Substitutions in a minibinder against Aeromonas HsdM

The target is HsdM from Aeromonas, possibly a single domain of it: MIYFSATTMGFYDTEIHASTAIPKDAKEITKATRDSMVKGQAKAILAADENGYPILQDPLASET

The starting design is a 94-residue minibinder: MSEEKVEELLELFDEAMDFIAPRLKEKDKKFVRKIKRETRRFIKRAGGGRENLDEMYRRLEKLMKKNAGDPTRYQIALAAMMIFEHLVEKLEAQ

The predicted pose of the binder on its target:
């Protein structure tokens, strides 16, 4: 299973990480979502939405 | 893959890793630089043959798993592995 934690801004995999290493706030996501978000970090900023799920933010939108 | 495409692969990989690096602490920036250096060194020495591209992917995957205990390094290595694979697929489709 694949997880994302908004607290650590990190991805976790139960096949790699012990359950004690996965933050309690982590949300289960699909492998496809994890892959899309990780690949997107090449040109976008990883963030969390208000429900704790991963999103990508356009660097231009983050300029203020 | 041609030598021109190999150089394009490594340039695009370096650019992607450089986009990730600025928000990291210095120790983690060093880890990014190490990945960039080792990826370029291996591919330039071995060449862009499919077996060498597959071996580089496996090296990045191994690095990712080796760093499972360090969340930041795990994420950096995961990104390197997936971006490398994506760029290979993109350039070979051309």
């Amino acid at each position: 299973m694949i997880y994302f934690s908004a607290t650590t801004m990190g991805f976790y995999d139960t096949e790699i990480h012990a359950s004690t290493a996965i933050p309690k706030d982590a949300k289960e996501i699909t492998k496809a979502t994890r892959d899309s978000m990780v690949k997107g970090q090449a040109k976008a900023i990883l963030a969390a939405d208000e429900n704790g799920y991963p999103i990508l933010q356009d660097p231009l939108a983050s300029e203020t | 893959m041609s030598e021109e495409k190999v150089e394009e692969l490594l340039e695009l990989f370096d650019e992607a890793m450089d986009f990730i690096a600025p928000r990291l602490k210095e120790k983690d920036k060093k880890f990014v630089r190490k990945i960039k250096r080792e990826t370029r060194r291996f591919i330039k020495r071995a060449g862009g043959g499919r077996e060498n591209l597959d071996e580089m992917y496996r090296r990045l995957e191994k690095l990712m798993k080796k760093n499972a205990g360090d969340p930041t390094r795990y994420q950096i290595a995961l990104a390197a592995m997936m971006i490398f694979e994506h760029l290979v697929e993109k350039l070979e489709a051309q």

All structures here are computed, and every binding effect is a prediction drawn from them rather than a measurement.

Round 1. The binder receives F19V and L78A. F19, in helix 1, lies against target A42, K43, A44 and P59, and L78, in helix 4, against target R34 and V38. The pair yields a binder predicted to grip far less firmly than the starting design, which remains the template. The variant cannot be placed reliably on the target. Both substitutions remove nonpolar bulk, a plausible cause, but their effects cannot be separated.

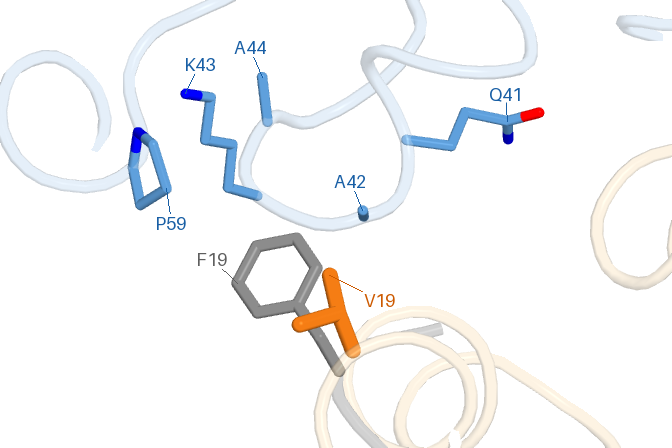
F19V near target Q41, A42, K43, A44 and P59, with the variant laid onto the earlier pose (old side chain gray, new one orange, target residues blue). In every panel, a dashed line is a polar contact in that particular model; some don't hold up in repeat predictions, and the text doesn't count them.

Round 2. L78H puts histidine in place of the binder leucine that meets target R34 and V38. Predicted affinity falls sharply relative to the template, which is retained. No dependable binding mode emerges. A polar ring is probably a poor partner for the valine and the hydrocarbon stretch of the arginine.

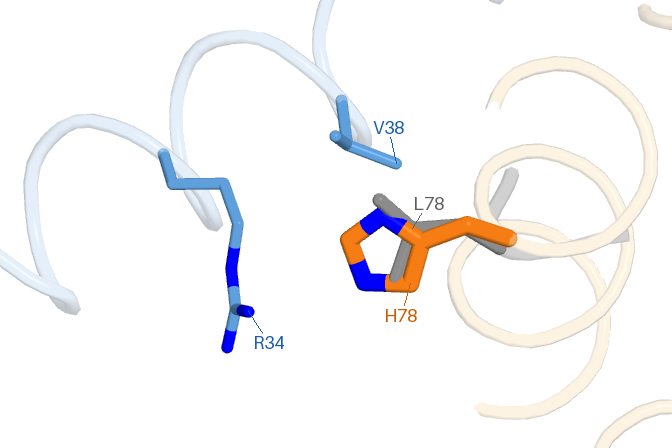
L78H beside target R34 and V38.

Round 3. F19W and R23W place two tryptophans in binder helix 1, where F19 covers target A42, K43, A44 and P59 and R23 grazes target I45. If tested, this variant is expected to come out far behind the template, and it is dropped. W19 keeps A44 and P59 and reaches I45 but leaves A42 and K43, while W23 finds no lasting partner. Elsewhere, binder P71 gains target Y12 and H17, and binder I83 gains target Q41, but binder A68 loses its backbone hydrogen bond to target H17, and binder L78 loses target V38. The added bulk may shift the whole binder.

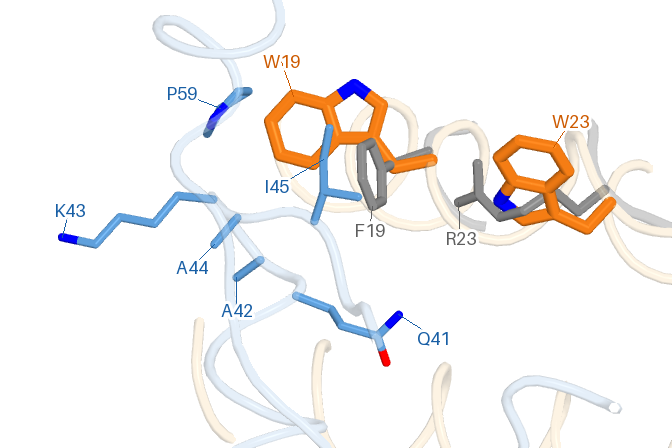
F19W and R23W near target Q41 through I45 and P59, with the old binder laid onto the new pose.

Round 4. L78V shortens the helix 4 side chain resting on target R34 and V38. Under this substitution, the modelled interface becomes much weaker, and the template stands. The binder's position is uncertain. Valine is still nonpolar, so the site appears to need leucine's reach or shape as well; valine's lower helix propensity may also contribute.

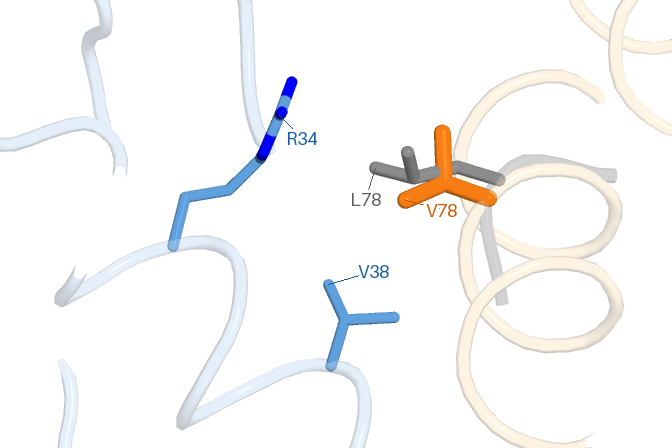
L78V beside target R34 and V38.

Round 5. F19V removes the binder ring lying on target A42, K43, A44 and P59, and K65E reverses the charge of a helix 3 residue that brushes target I16. Together they yield a binder predicted to hold much less firmly than the template, and neither is kept. No trustworthy complex is obtained. Loss of the ring is the likelier cause, although K65E may share in it.

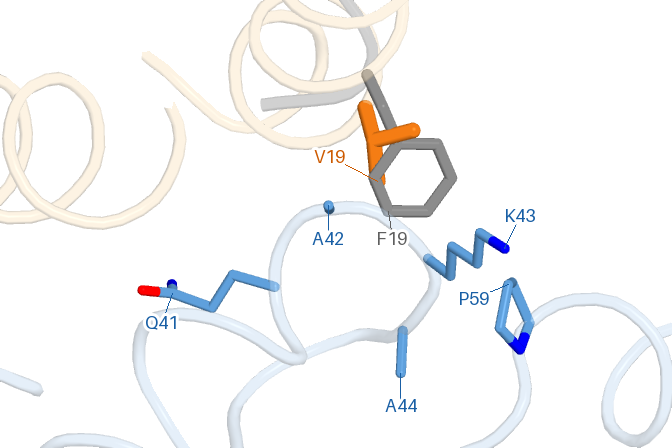
F19V with target Q41, A42, K43, A44 and P59.

Round 6. P71T and M82V both alter binder helix 4. P71 has no persistent target contact, whereas M82 lies on target D35, V38 and K39. Predicted affinity increases, and the variant becomes the template. T71 forms a hydrogen bond to target Y12, and V82 keeps the methionine's partners. Binder K65 also settles on target I16, and binder L78 on target F11. Threonine supplies hydrogen-bond donors that proline lacks, and compact valine may let the helix seat more closely, but neither can be credited alone.

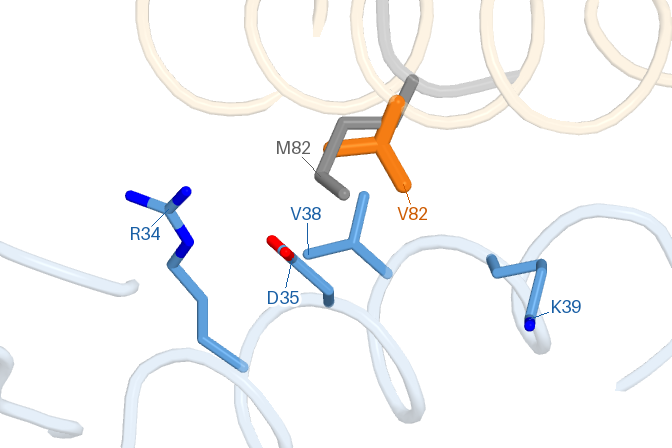
M82V with target R34, D35, V38 and K39.

Round 7. F19N and R23Y change binder helix 1. In the current template, F19 spans target Q41 through I45 and P59, and R23 leans on target I45. In a test, the pair is predicted to finish far behind the template, so it is discarded. N19 touches only target A42, hydrogen bonding to its backbone; Y23 makes no stable contact, and binder I83 loses A42. The new hydrogen bond apparently cannot make up for the lost packing.

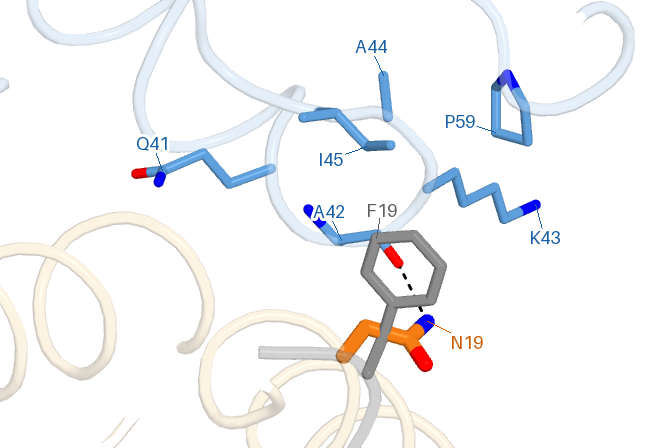
F19N with target Q41 through I45 and P59.

Round 8. M64I changes a helix 3 residue that only skims target I16, and V82W changes the helix 4 residue facing target D35, V38 and K39. Under these substitutions, the computed interface becomes far weaker, leaving the template in place. The variant has no well-defined placement. Methionine and valine both fit at position 82, so tryptophan may be too bulky against the target helix, though M64I cannot be excluded.

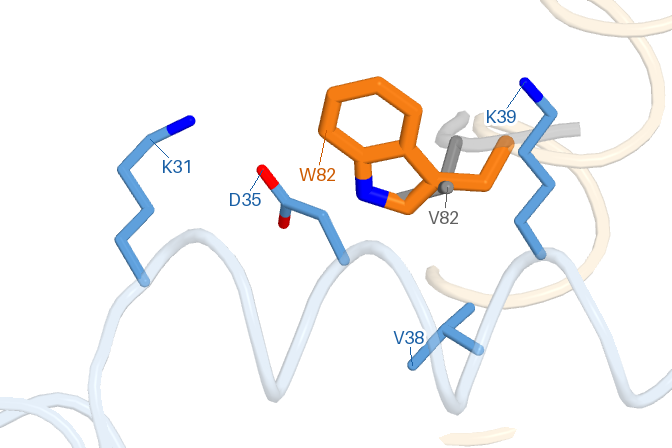
V82W with target K31, D35, V38 and K39.

Round 9. Q75N shortens a helix 4 amide that sits on target G10 and hydrogen bonds to the backbone of target F11. It yields a binder predicted to grip more firmly than the template, and is carried forward with P71T and M82V. N75 makes the same contacts, so these do not explain the gain. A shorter side chain may give up less freedom in forming the same bond.

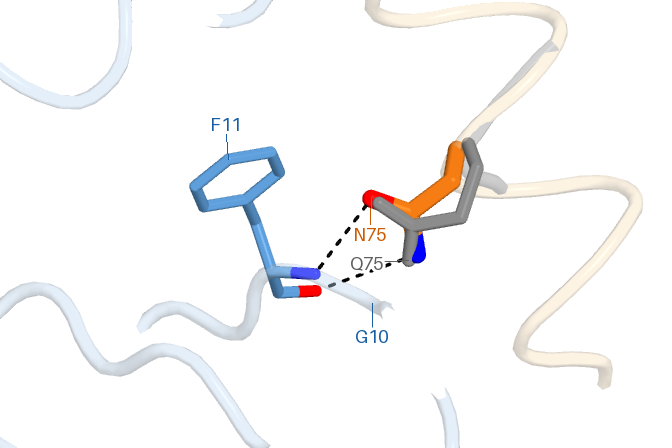
Q75N beside target G10 and F11.

Round 10. Y74R replaces the helix 4 tyrosine lying against target I16 and H17. Computed affinity drops steeply relative to the template, which keeps Y74. No reliable arrangement of the two chains is found. A flexible, charged arginine probably cannot reproduce the flat surface that the aromatic ring offers these residues.

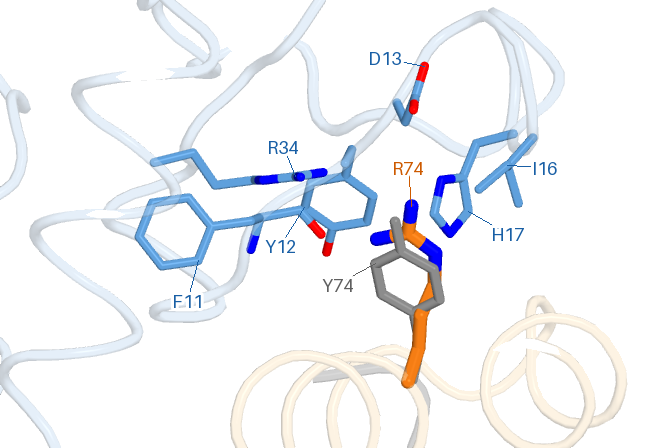
Y74R near target F11, Y12, D13, I16, H17 and R34, with the variant laid onto the earlier pose.

Round 11. E11R alters a helix 1 residue with no regular target partner, and H86F alters the helix 4 residue touching target K39. If tested, the variant is expected to come out about level with the template, which is unchanged. R11 stays unengaged and F86 still meets K39, suggesting that either ring can lie along the lysine.

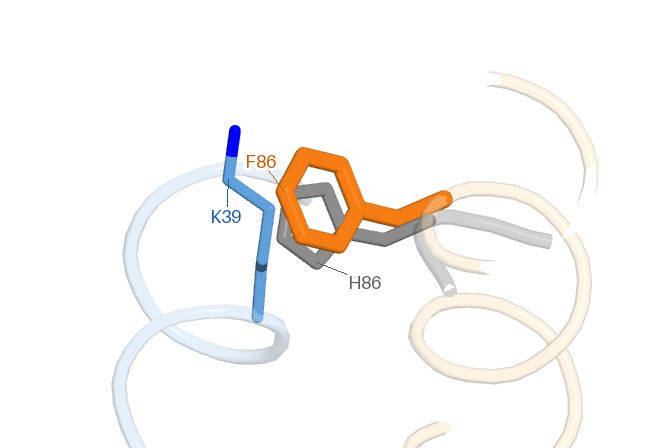
H86F beside target K39.

Round 12. E61L replaces a glutamate in binder helix 3 that has no sustained contact with the target. Under E61L, the modelled interface becomes neither appreciably stronger nor weaker, and the template is retained. L61 also finds no partner, so its nonpolar surface presumably adds nothing to the interface.

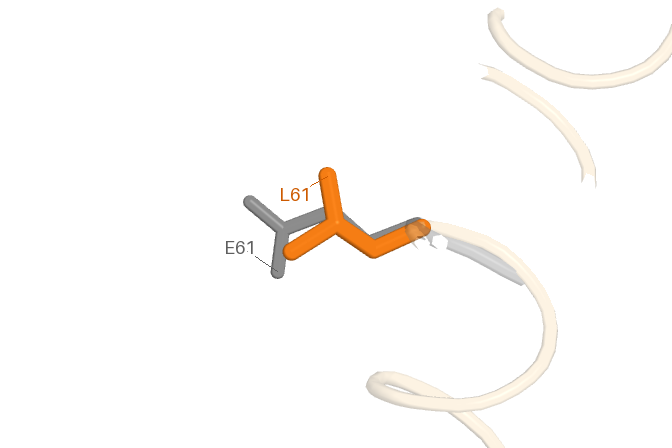
E61L, with no target residue close enough to be drawn.

Round 13. M1L changes the binder's first residue, in a loop with no consistent target contact, and H86F again changes the histidine on target K39. The pair yields a binder predicted to grip less firmly than the template, and is not adopted. L1 remains free and F86 retains K39. The contacts explain neither the decline nor the difference from round 11.

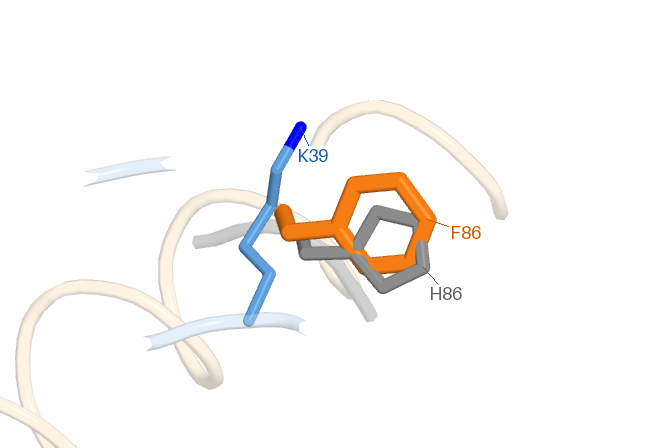
H86F beside target K39.

Round 14. F19I and Y74S replace two binder rings, the first on target A42, K43, A44 and P59 and the second on target I16 and H17. Predicted affinity is greatly decreased, and the template stands. I19 retains only A42, and S74 scarcely reaches H17. Binder A68 loses its backbone hydrogen bond to H17, although binder M64 gains target I16 and binder N75 gains packing on target F11. The smaller side chains probably leave both patches poorly covered, with each one's share unresolved.

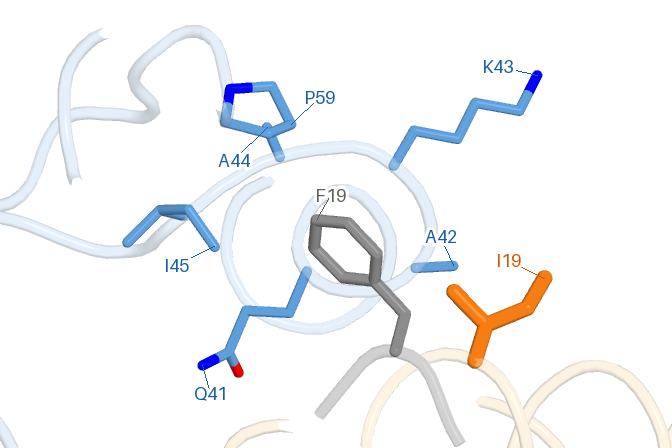
F19I with target Q41 through I45 and P59.

Round 15. E11R in binder helix 1 is combined with K44L in helix 2; neither original residue steadily touches the target. If tested, the combination is predicted to finish roughly even with the template, and it is not carried forward. Neither new side chain engages the target, which likely accounts for the result.

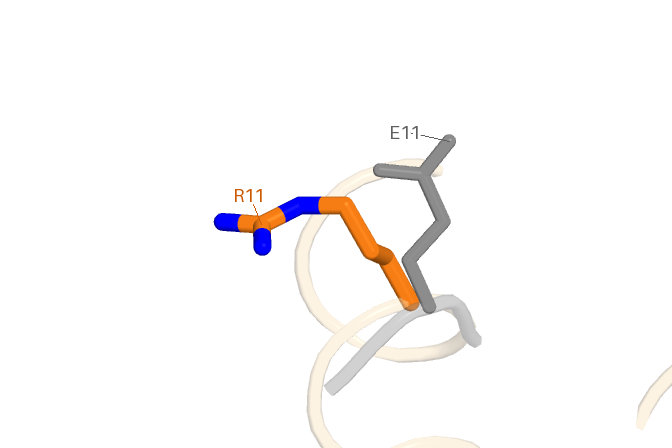
E11R, with no target residue near enough to be shown.

Round 16. F19L alone replaces the binder ring over target A42, K43, A44 and P59. Under F19L, the predicted interface becomes far weaker than the template's, and F19 is kept. L19 holds A42 and K43 but loses A44 and P59. Nonpolar character thus seems insufficient without the length and flat shape of phenylalanine.

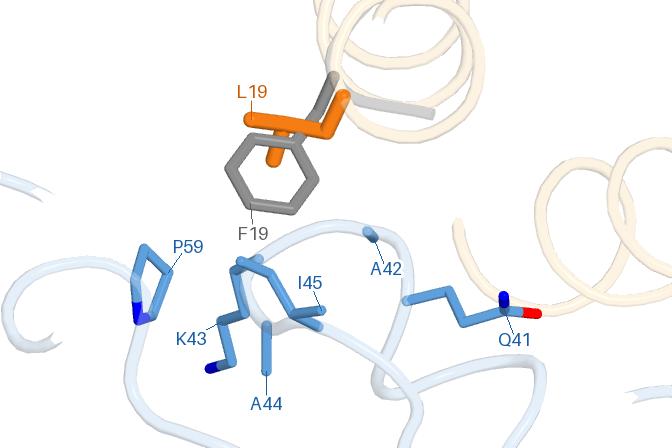
F19L with target Q41 through I45 and P59.

The best design is the template from round 9, carrying P71T, M82V and Q75N. Its interface is modelled with confidence, and it is predicted to bind far better than the starting design.

Final sequence: MSEEKVEELLELFDEAMDFIAPRLKEKDKKFVRKIKRETRRFIKRAGGGRENLDEMYRRLEKLMKKNAGDTTRYNIALAAMVIFEHLVEKLEAQ

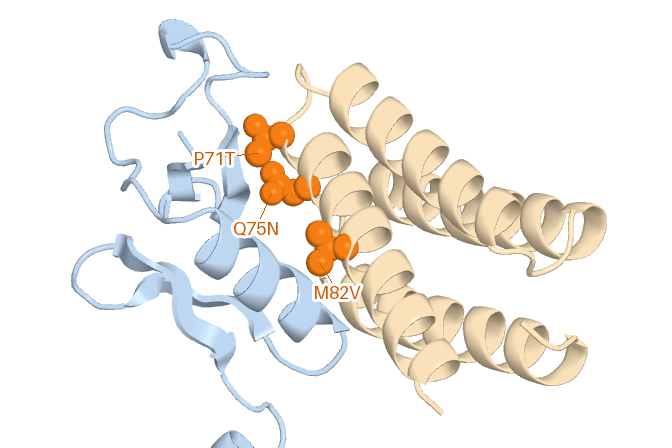
The whole final complex, with the target pale blue, the binder pale orange and the side chains that differ from the start as orange spheres.

The predictions favor an interface carried by binder helices 1 and 4. In helix 1, they favor phenylalanine at position 19, spanning target A42, K43, A44 and P59. In helix 4, they favor tyrosine at 74 against target I16 and H17, a short amide at 75 bonded to the backbone of target F11, and leucine at 78 against target F11, R34 and V38. Threonine at 71, bonded to target Y12, and compact valine at 82, on target V38 and K39, are favored as a pair. Binder A16, I20, R23, K65, I83, H86 and the A68 backbone supply further contacts, though none is varied alone.

The predictions disfavor leucine at 19, arginine at 74, and valine or histidine at 78. Every other replacement tried at 19, serine at 74 and tryptophan at 82 also fare poorly, each alongside a second substitution. Changes at binder positions 1, 11, 44 and 61, which form no target contact, bring no predicted gain.